User: What surface does this nanobody cover on its target, a predicted nucleic acid-binding protein from Balneolaceae that contains a PIN domain?

Target sequence: MAPKLLLDVNVCLDVLLDRKPFVSHSGKIFELGEEGKVALFISGLSFDTLFYVMRPQMGAKKSTDLLKLMLKHIAVAPVNQSVVSKALNANWKDLEDALQYYAALEQGCDFLISRNHTDFKTRELDKIKVLPPIQFLEESFNQK

Starting nanobody: EVQLVESGGGLVQAGGSLRLSCVASGITIENNYMAWYRQPPGNERDWVATIYEDTTYYADSVKGRFTVSRDNAKNTLYLQMNSLEPEDTATYYCWDDKHYIWGQGTLVTVSS

Folding the sequences together gives this model.
């Protein structure tokens, strides 16, 4: 079974904008998704943030084209009423992080990948692990 | 409510130096991934430098000439720019990756 990974916005931006030094590890995760070794997801909410960051750097047309290309290999985790209700009731300081976390749970993801992983208030009963890209690669794929 | 405000830009001769400041309000920037970008006239915004916790990273075009630093007590990010070249002319923007916000920018013009 390929593990299911929800990608935080910053991990996607690393790849979409070629952001050094992080792109080497975040890019490897995208590569594993293309190879079918992991199943990649991004929250539907994240597209607003992705476009906001990308547009000043490459314009609206190129930003849209790259996002369409990303969707060939990355599925969207819906942010439905159940996800929103859970995120609001969790009382996290950063609601966007809560929305991503609960979208990942609703999608049945095994991991949430973020460079701000310590900001996620994971619960012991939740069967999801929140890791930065480098730690995921070391713990999950370096030990074949 | 949450803002990044850049300052310190201006007109400077080639070979000169400037120090840019980015003051954050409504948030704490300690340890955040923060970056400087620049947008040359008529072009897209290019990455310049990043600081994450205590580690700094630089674009090849500025390595050795620019230094990014952070003063947690002043909630301020700095970009020290030395040995400026006309190609460094741009509007410089501060970026906070934790809150996904840009500053308003400060214009740097380098003339010969």
């Amino acid at each position: 079974m390929a593990p299911k990974l929800l990608l935080d916005v910053n991990v996607c931006l690393d790849v979409l904008l070629d952001r050094k030094p992080f792109v080497s590890h975040s890019g490897k995760i995208f590569e594993l998704g293309e190879e079918g070794k992991v199943a990649l997801f991004i929250s539907g909410l994240s597209f607003d943030t992705l476009f906001y960051v990308m547009r000043p750097q490459m314009g609206a047309k190129k930003s849209t084209d790259l996002l369409k290309l990303m969707l060939k290999h990355i599925a969207v985790a819906p942010v439905n009423q159940s996800v929103v209700s859970k995120a609001l009731n969790a009382n996290w300081k950063d609601l966007e992080d809560a929305l991503q976390y609960y979208a990942a749970l609703e999608q049945g993801c095994d991991f949430l990948i973020s460079r701000n992983h310590t900001d996620f208030k994971t619960r012991e009963l939740d069967k999801i692990k929140v890791l930065p890209p480098i730690q995921f690669l070391e713990e999950s794929f370096n030990q074949k | 409510e949450v803002q990044l405000v850049e300052s310190g830009g201006g007109l400077v001769q080639a070979g000169g130096s400037l120090r840019l400041s980015c003051v954050a309000s409504g948030i704490t920037i300690e340890n955040n991934y923060m970056a400087w970008y620049r947008q040359p006239p008529g072009n897209e915004r290019d990455w310049v430098a990043t600081i994450y916790e205590d580690t700094t990273y630089y674009a090849d075009s500025v390595k050795g000439r620019f230094t990014v630093s952070r003063d947690n007590a002043k909630n301020t990010l700095y970009l020290q720019m030395n040995s400026l070249e006309p190609e460094d002319t741009a509007t410089y923007y501060c970026w906070d990756d934790k809150h996904y916000i840009w500053g308003q920018g400060t214009l740097v013009t380098v003339s010969s």

Reply: It covers a mostly helical face. One side offers the target's P21 and F22 beside positively charged R19 and R115, while the other runs from T49 through Y52 and V53 to P56, Q57 and M58. All structures and binding effects here are computed, not measured. Residues are numbered sequentially along each chain, without an antibody numbering scheme.

User: What happens if the binder takes Y33->F, Y57->N and Y100->I together?

Reply: The combination is predicted to be deleterious. At the start, Y33 in CDR1 rests on the target's F22, Y57 in CDR2 on its P21, and Y100 in CDR3 on its V9, T49 and E96. The variant has no reliable placement, and the loss cannot be assigned to any one swap.

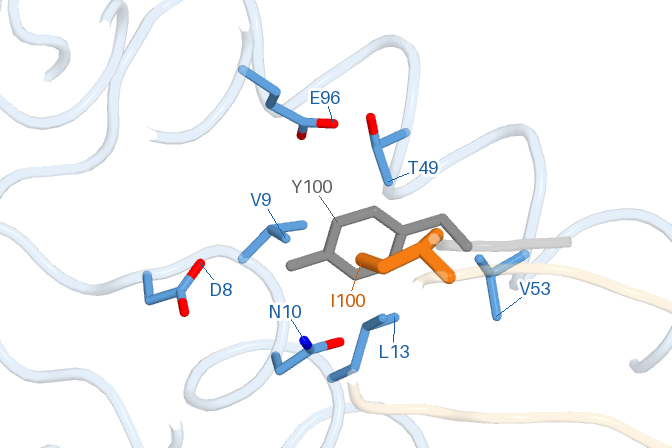
Y100->I near the target's V9, T49 and E96, with the old side chain gray, the new one orange and target residues blue. These views use one predicted model apiece and draw its polar contacts as dashes; the description keeps to bonds found in a majority of the models.

User: What about D97->Y in CDR3?

Reply: Computed binding goes down. The binder's D97 forms salt bridges with the target's R19 and R115. Tyrosine puts a bulky, uncharged ring in place of that carboxylate, which may be why the complex becomes uncertain.

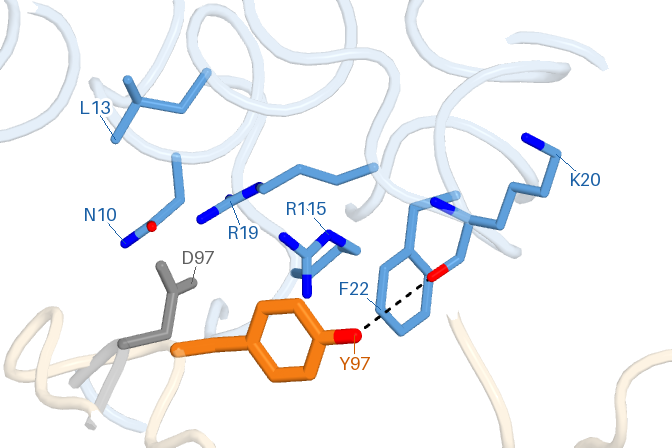
D97->Y with the target's N10, R19 and R115.

User: And I101->V, in the same loop?

Reply: That is predicted to be neutral. I101 only grazes the target's Y52, and the shorter valine makes no consistent contact, so there seems little to lose. The starting sequence remains the working design.

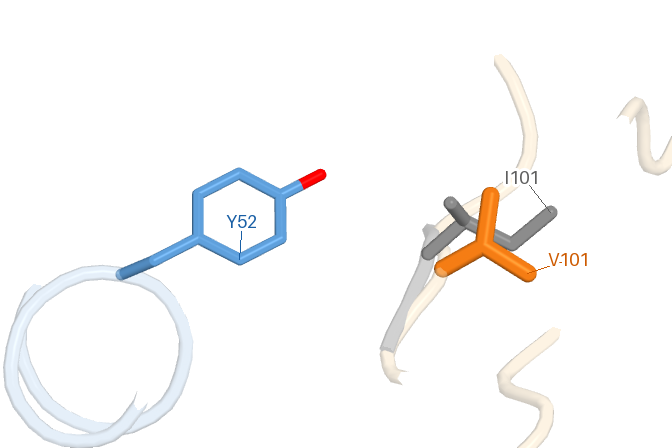
I101->V beside the target's Y52.

User: How does Y100->D fare?

Reply: It is expected to hurt. The tyrosine lies against the target's V9, T49 and E96, whereas the aspartate variant finds no dependable fit. A short, negative side chain is probably a poor match for a partly nonpolar patch bordered by a glutamate.

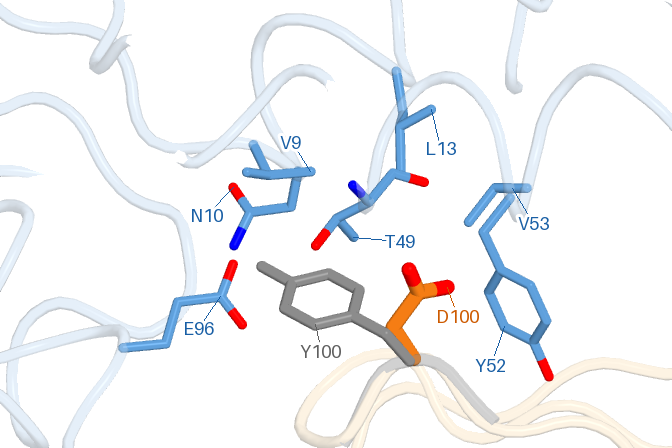
Y100->D laid onto the earlier design's pose, near the target's V9, T49 and E96.

User: Suppose the step combines Y33->R, Y52->R and Y100->L.

Reply: Predicted affinity is lower. The binder's Y33 and its CDR2 residue Y52 both lean on the target's F22, and Y100 covers the patch around T49. No trustworthy arrangement emerges after the swaps. Adding positive charges near the target's R19 and R115 could be unfavorable, but this step cannot separate that from the leucine's effect.

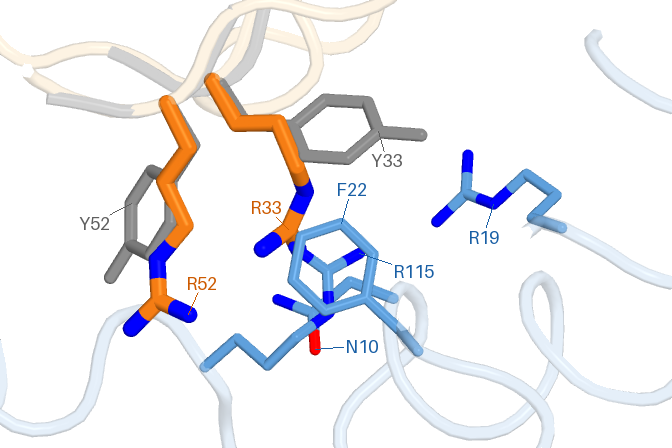
Y33->R and Y52->R laid onto the earlier design's pose, near the target's R19, F22 and R115.

User: What does Y52->H do on its own?

Reply: It brings a predicted loss, and the binder's position becomes unclear. Histidine is smaller and more polar than tyrosine, so it may cover the target's F22 less well.

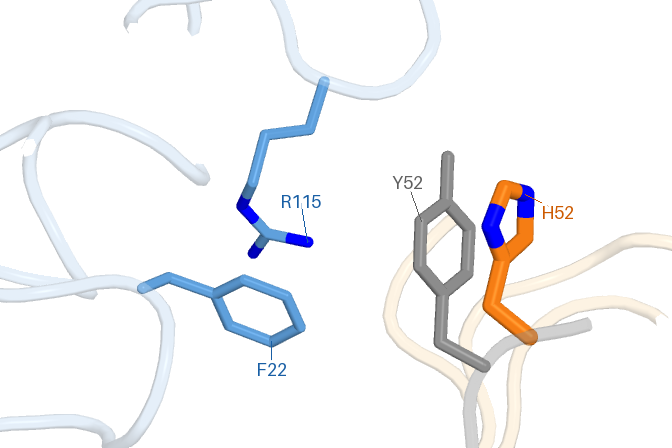
The binder's Y52->H beside the target's F22 and R115.

User: What is the effect of D97->N?

Reply: This swap is predicted to be deleterious, leaving no well-defined complex. Asparagine nearly matches aspartate in shape but cannot form the salt bridges to the target's R19 and R115. That points to the charge itself as important.

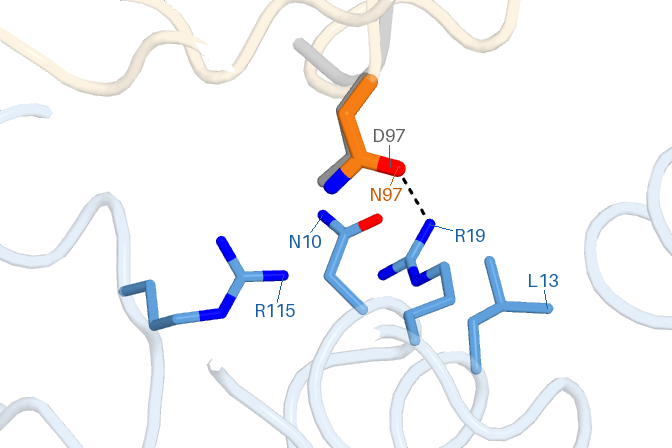
D97->N with the target's N10, R19 and R115.

User: And D97->G?

Reply: Computed binding goes down, with no settled placement. Glycine removes the side chain that pairs with the target's arginines and may also loosen CDR3. Large, similar-sized and tiny replacements now share one outcome, and all lack the negative charge.

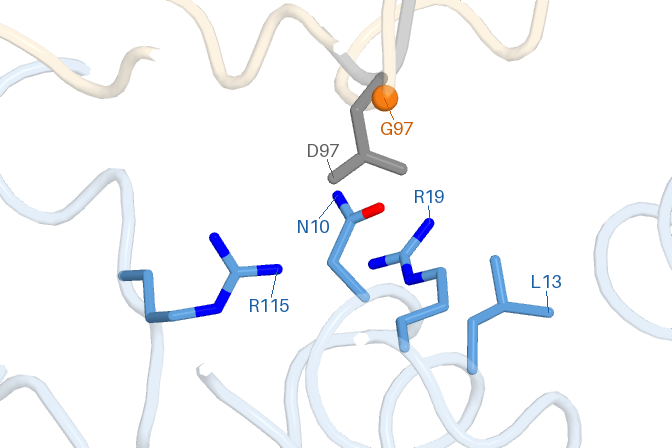
D97->G with the target's N10, R19 and R115.

User: What comes of Y57->R?

Reply: A predicted loss. The tyrosine ring sits on the target's P21, but the arginine variant cannot be positioned with any certainty. One possible reason is repulsion from the target's nearby R19 and K20. The working design is still the starting one.

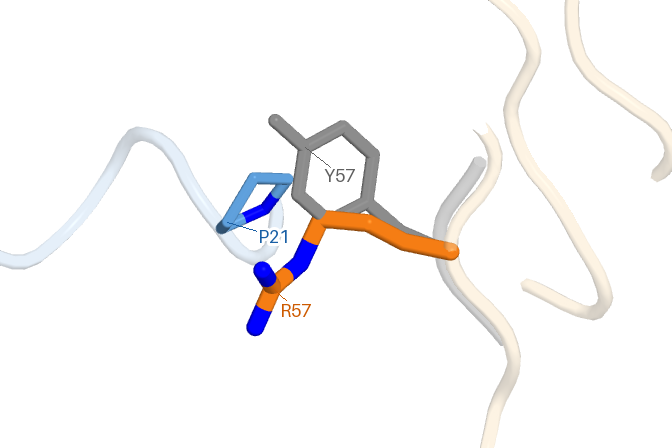
Y57->R beside the target's P21.

User: How about E30->S, Y100->I and I101->F together?

Reply: This set is predicted to be beneficial, and it becomes the working design. Position 30 in CDR1 has no lasting target contact before or after. I100 keeps the contact with the target's T49 but gives up V9 and E96, while F101 only brushes the target's Y52, as isoleucine did.

Elsewhere, the binder's D97 now lies against the target's N10 and makes a backbone hydrogen bond to it, and framework W102 gains a backbone hydrogen bond to the target's Y52. CDR3 may be seating better, though no single swap can take the credit. Y100->I also appears in the first step, so its presence alone does not decide the outcome.

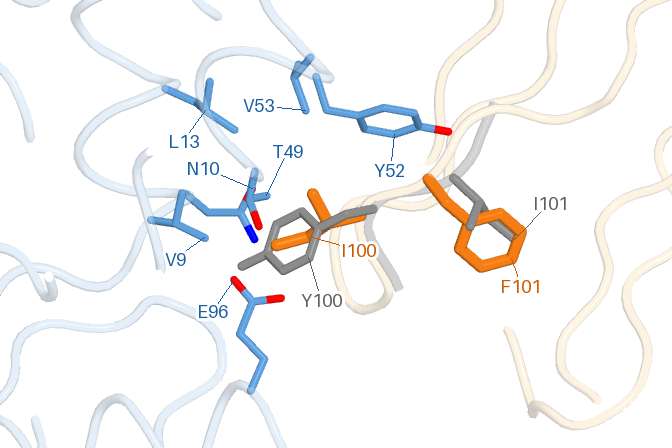
Y100->I and I101->F near the target's N10, T49, Y52 and V53.

User: What does W95->F do on that background?

Reply: Predicted affinity is much higher, and the swap is carried forward. Both rings, at the base of CDR3, rest on the target's V53. The new feature is a hydrogen bond from the binder's W102 to the backbone of the target's Y52. Plausibly the smaller phenylalanine preserves the nonpolar contact while letting W102 settle against the helix.

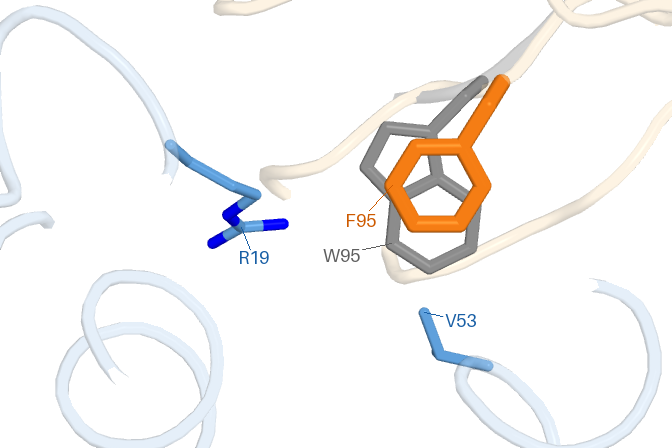
W95->F with the target's V53 and R19.

User: What about Y57->E?

Reply: It is predicted to be neutral, so the working design keeps its tyrosine. Y57 now touches both K20 and P21 of the target, and glutamate retains only K20. A negative charge near that lysine may offset the lost ring contact, although no salt bridge appears.

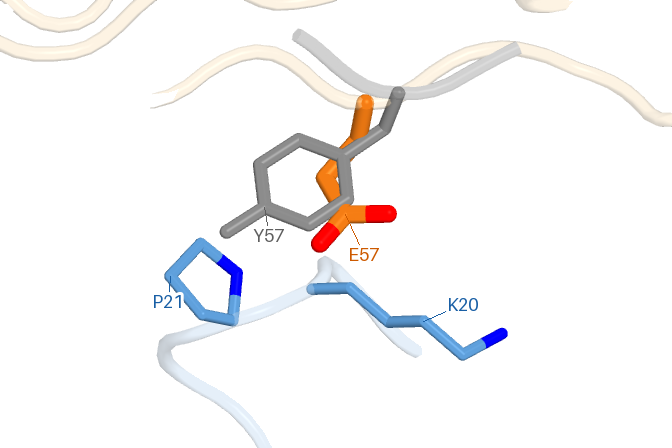
Y57->E beside the target's K20 and P21.

User: Take Y57->N, I100->V and F101->Y as one step.

Reply: Together they are expected to hurt. N57 only skims the target's K20 and P21. V100 keeps the target's T49 but loses its Y52, which I100 reaches in the working design, and Y101 stays as peripheral as F101. The binder's D97 also loses a hydrogen bond to the target's N10. The thinner contacts fit the loss without singling out a swap.

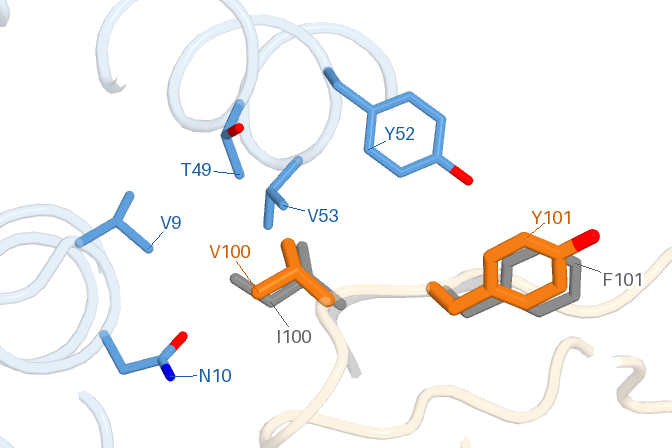
I100->V and F101->Y near the target's N10, T49 and Y52.

User: How does D97->L fare?

Reply: Computed binding goes down sharply, and no credible complex remains. In the working design, D97 hydrogen-bonds to the target's N10 through both backbone and side chain, besides pairing with R19 and R115. Leucine's nonpolar side chain can supply neither the hydrogen bond nor the charge, which likely explains the drop.

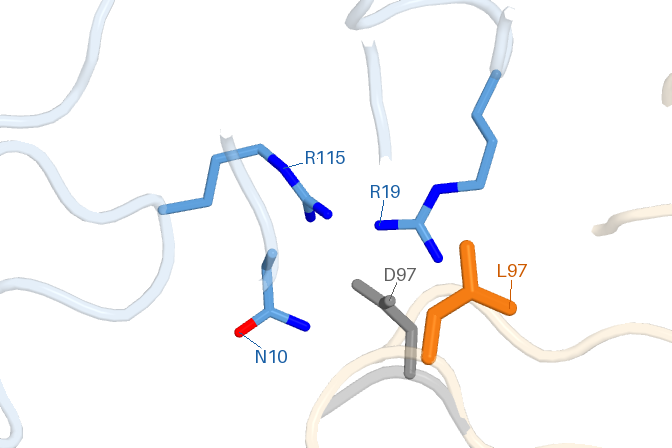
D97->L laid onto the earlier design's pose, with the target's N10, R19 and R115.

User: And Y57->W, D97->N and I100->M together?

Reply: They give a large predicted loss. The old residues touch the target at K20 and P21, at N10 and the arginines, and at T49 and Y52, respectively; the new contacts are unresolved. D97->N is the natural suspect, given its earlier result alone, so this says little about tryptophan or methionine.

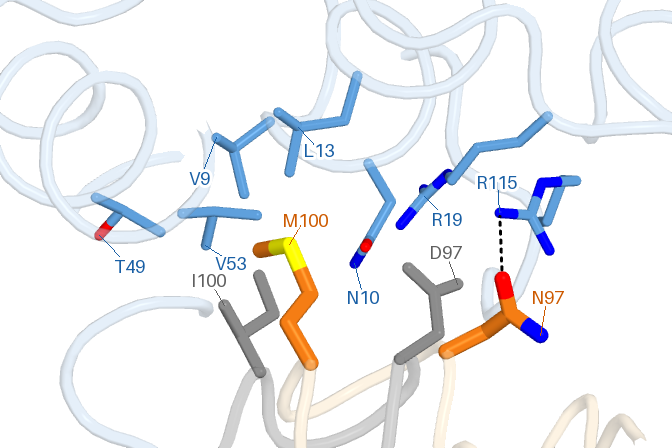
I100->M and D97->N near the target's N10, R19, T49 and R115.

User: What happens with Y33->F, D97->E and K98->Y?

Reply: Predicted affinity is far lower, with no convincing placement. In the working design, Y33 lies on the target's R19 and F22, and K98 in CDR3 lightly touches its N116 and D119. Glutamate keeps the charge of D97 but is longer, so it may fit poorly among the target's N10, R19 and R115. With the other swaps present, that remains a guess.

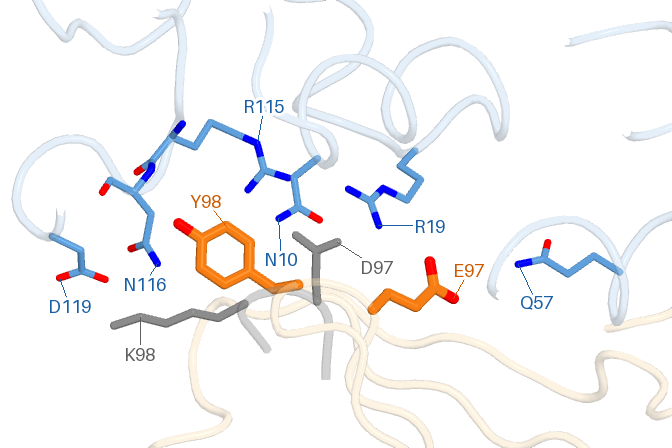
D97->E and K98->Y near the target's N10, R19, R115, N116 and D119.

User: What about Y33->V?

Reply: Computed binding goes up substantially, and this becomes the working design. Valine keeps the contact with the target's F22 and drops the one with R19. The binder's I100 gains the target's N10 and loses its Y52, while D97 comes close to the target's D14, a pairing of like charges that would normally be unfavorable. These contacts do not clearly explain the gain, though a compact side chain may leave more room around R19.

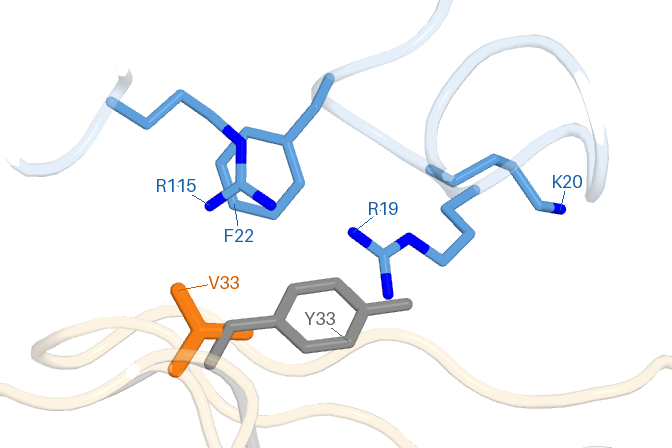
Y33->V near the target's R19 and F22.

User: Which design comes out best overall?

Reply: The one carrying E30->S, Y33->V, W95->F, Y100->I and I101->F. Its predicted binding is far better than that of the start, and its interface is modelled with confidence.

Final nanobody: EVQLVESGGGLVQAGGSLRLSCVASGITISNNVMAWYRQPPGNERDWVATIYEDTTYYADSVKGRFTVSRDNAKNTLYLQMNSLEPEDTATYYCFDDKHIFWGQGTLVTVSS

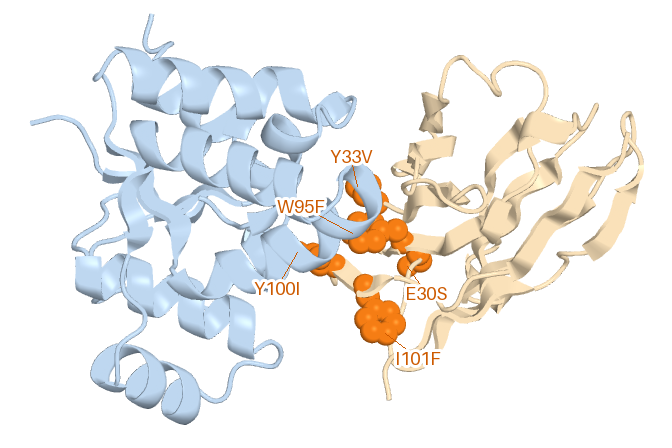
The whole final complex, with the target pale blue, the binder pale orange and the side chains that differ from the start as orange spheres.

User: So what does this target want from a binder?

Reply: The predictions favor aspartate at binder position 97, pairing with the target's R19 and R115 and hydrogen-bonding to N10. Around it, they favor moderately sized nonpolar side chains: V33 on the target's F22, F95 on its V53, and I100 on its N10 and T49, although isoleucine's benefit is seen only alongside other swaps.

They also favor keeping the binder's Y52 against the target's F22. Position 57 accepts tyrosine or glutamate near the target's K20 and P21, while positions 30 and 101 make little or no contact.

Other binder residues support the modelled interface without being tested individually. K98 pairs with the target's D119, W47 rests on its K20, and W102 packs against its Y52 and V53, with hydrogen bonds to the former. Framework Y37, E44 and R45 cover the target's P56 to M58.

The predictions disfavor removing the negative charge at binder position 97, and placing aspartate at 100, histidine at 52 or arginine at 57.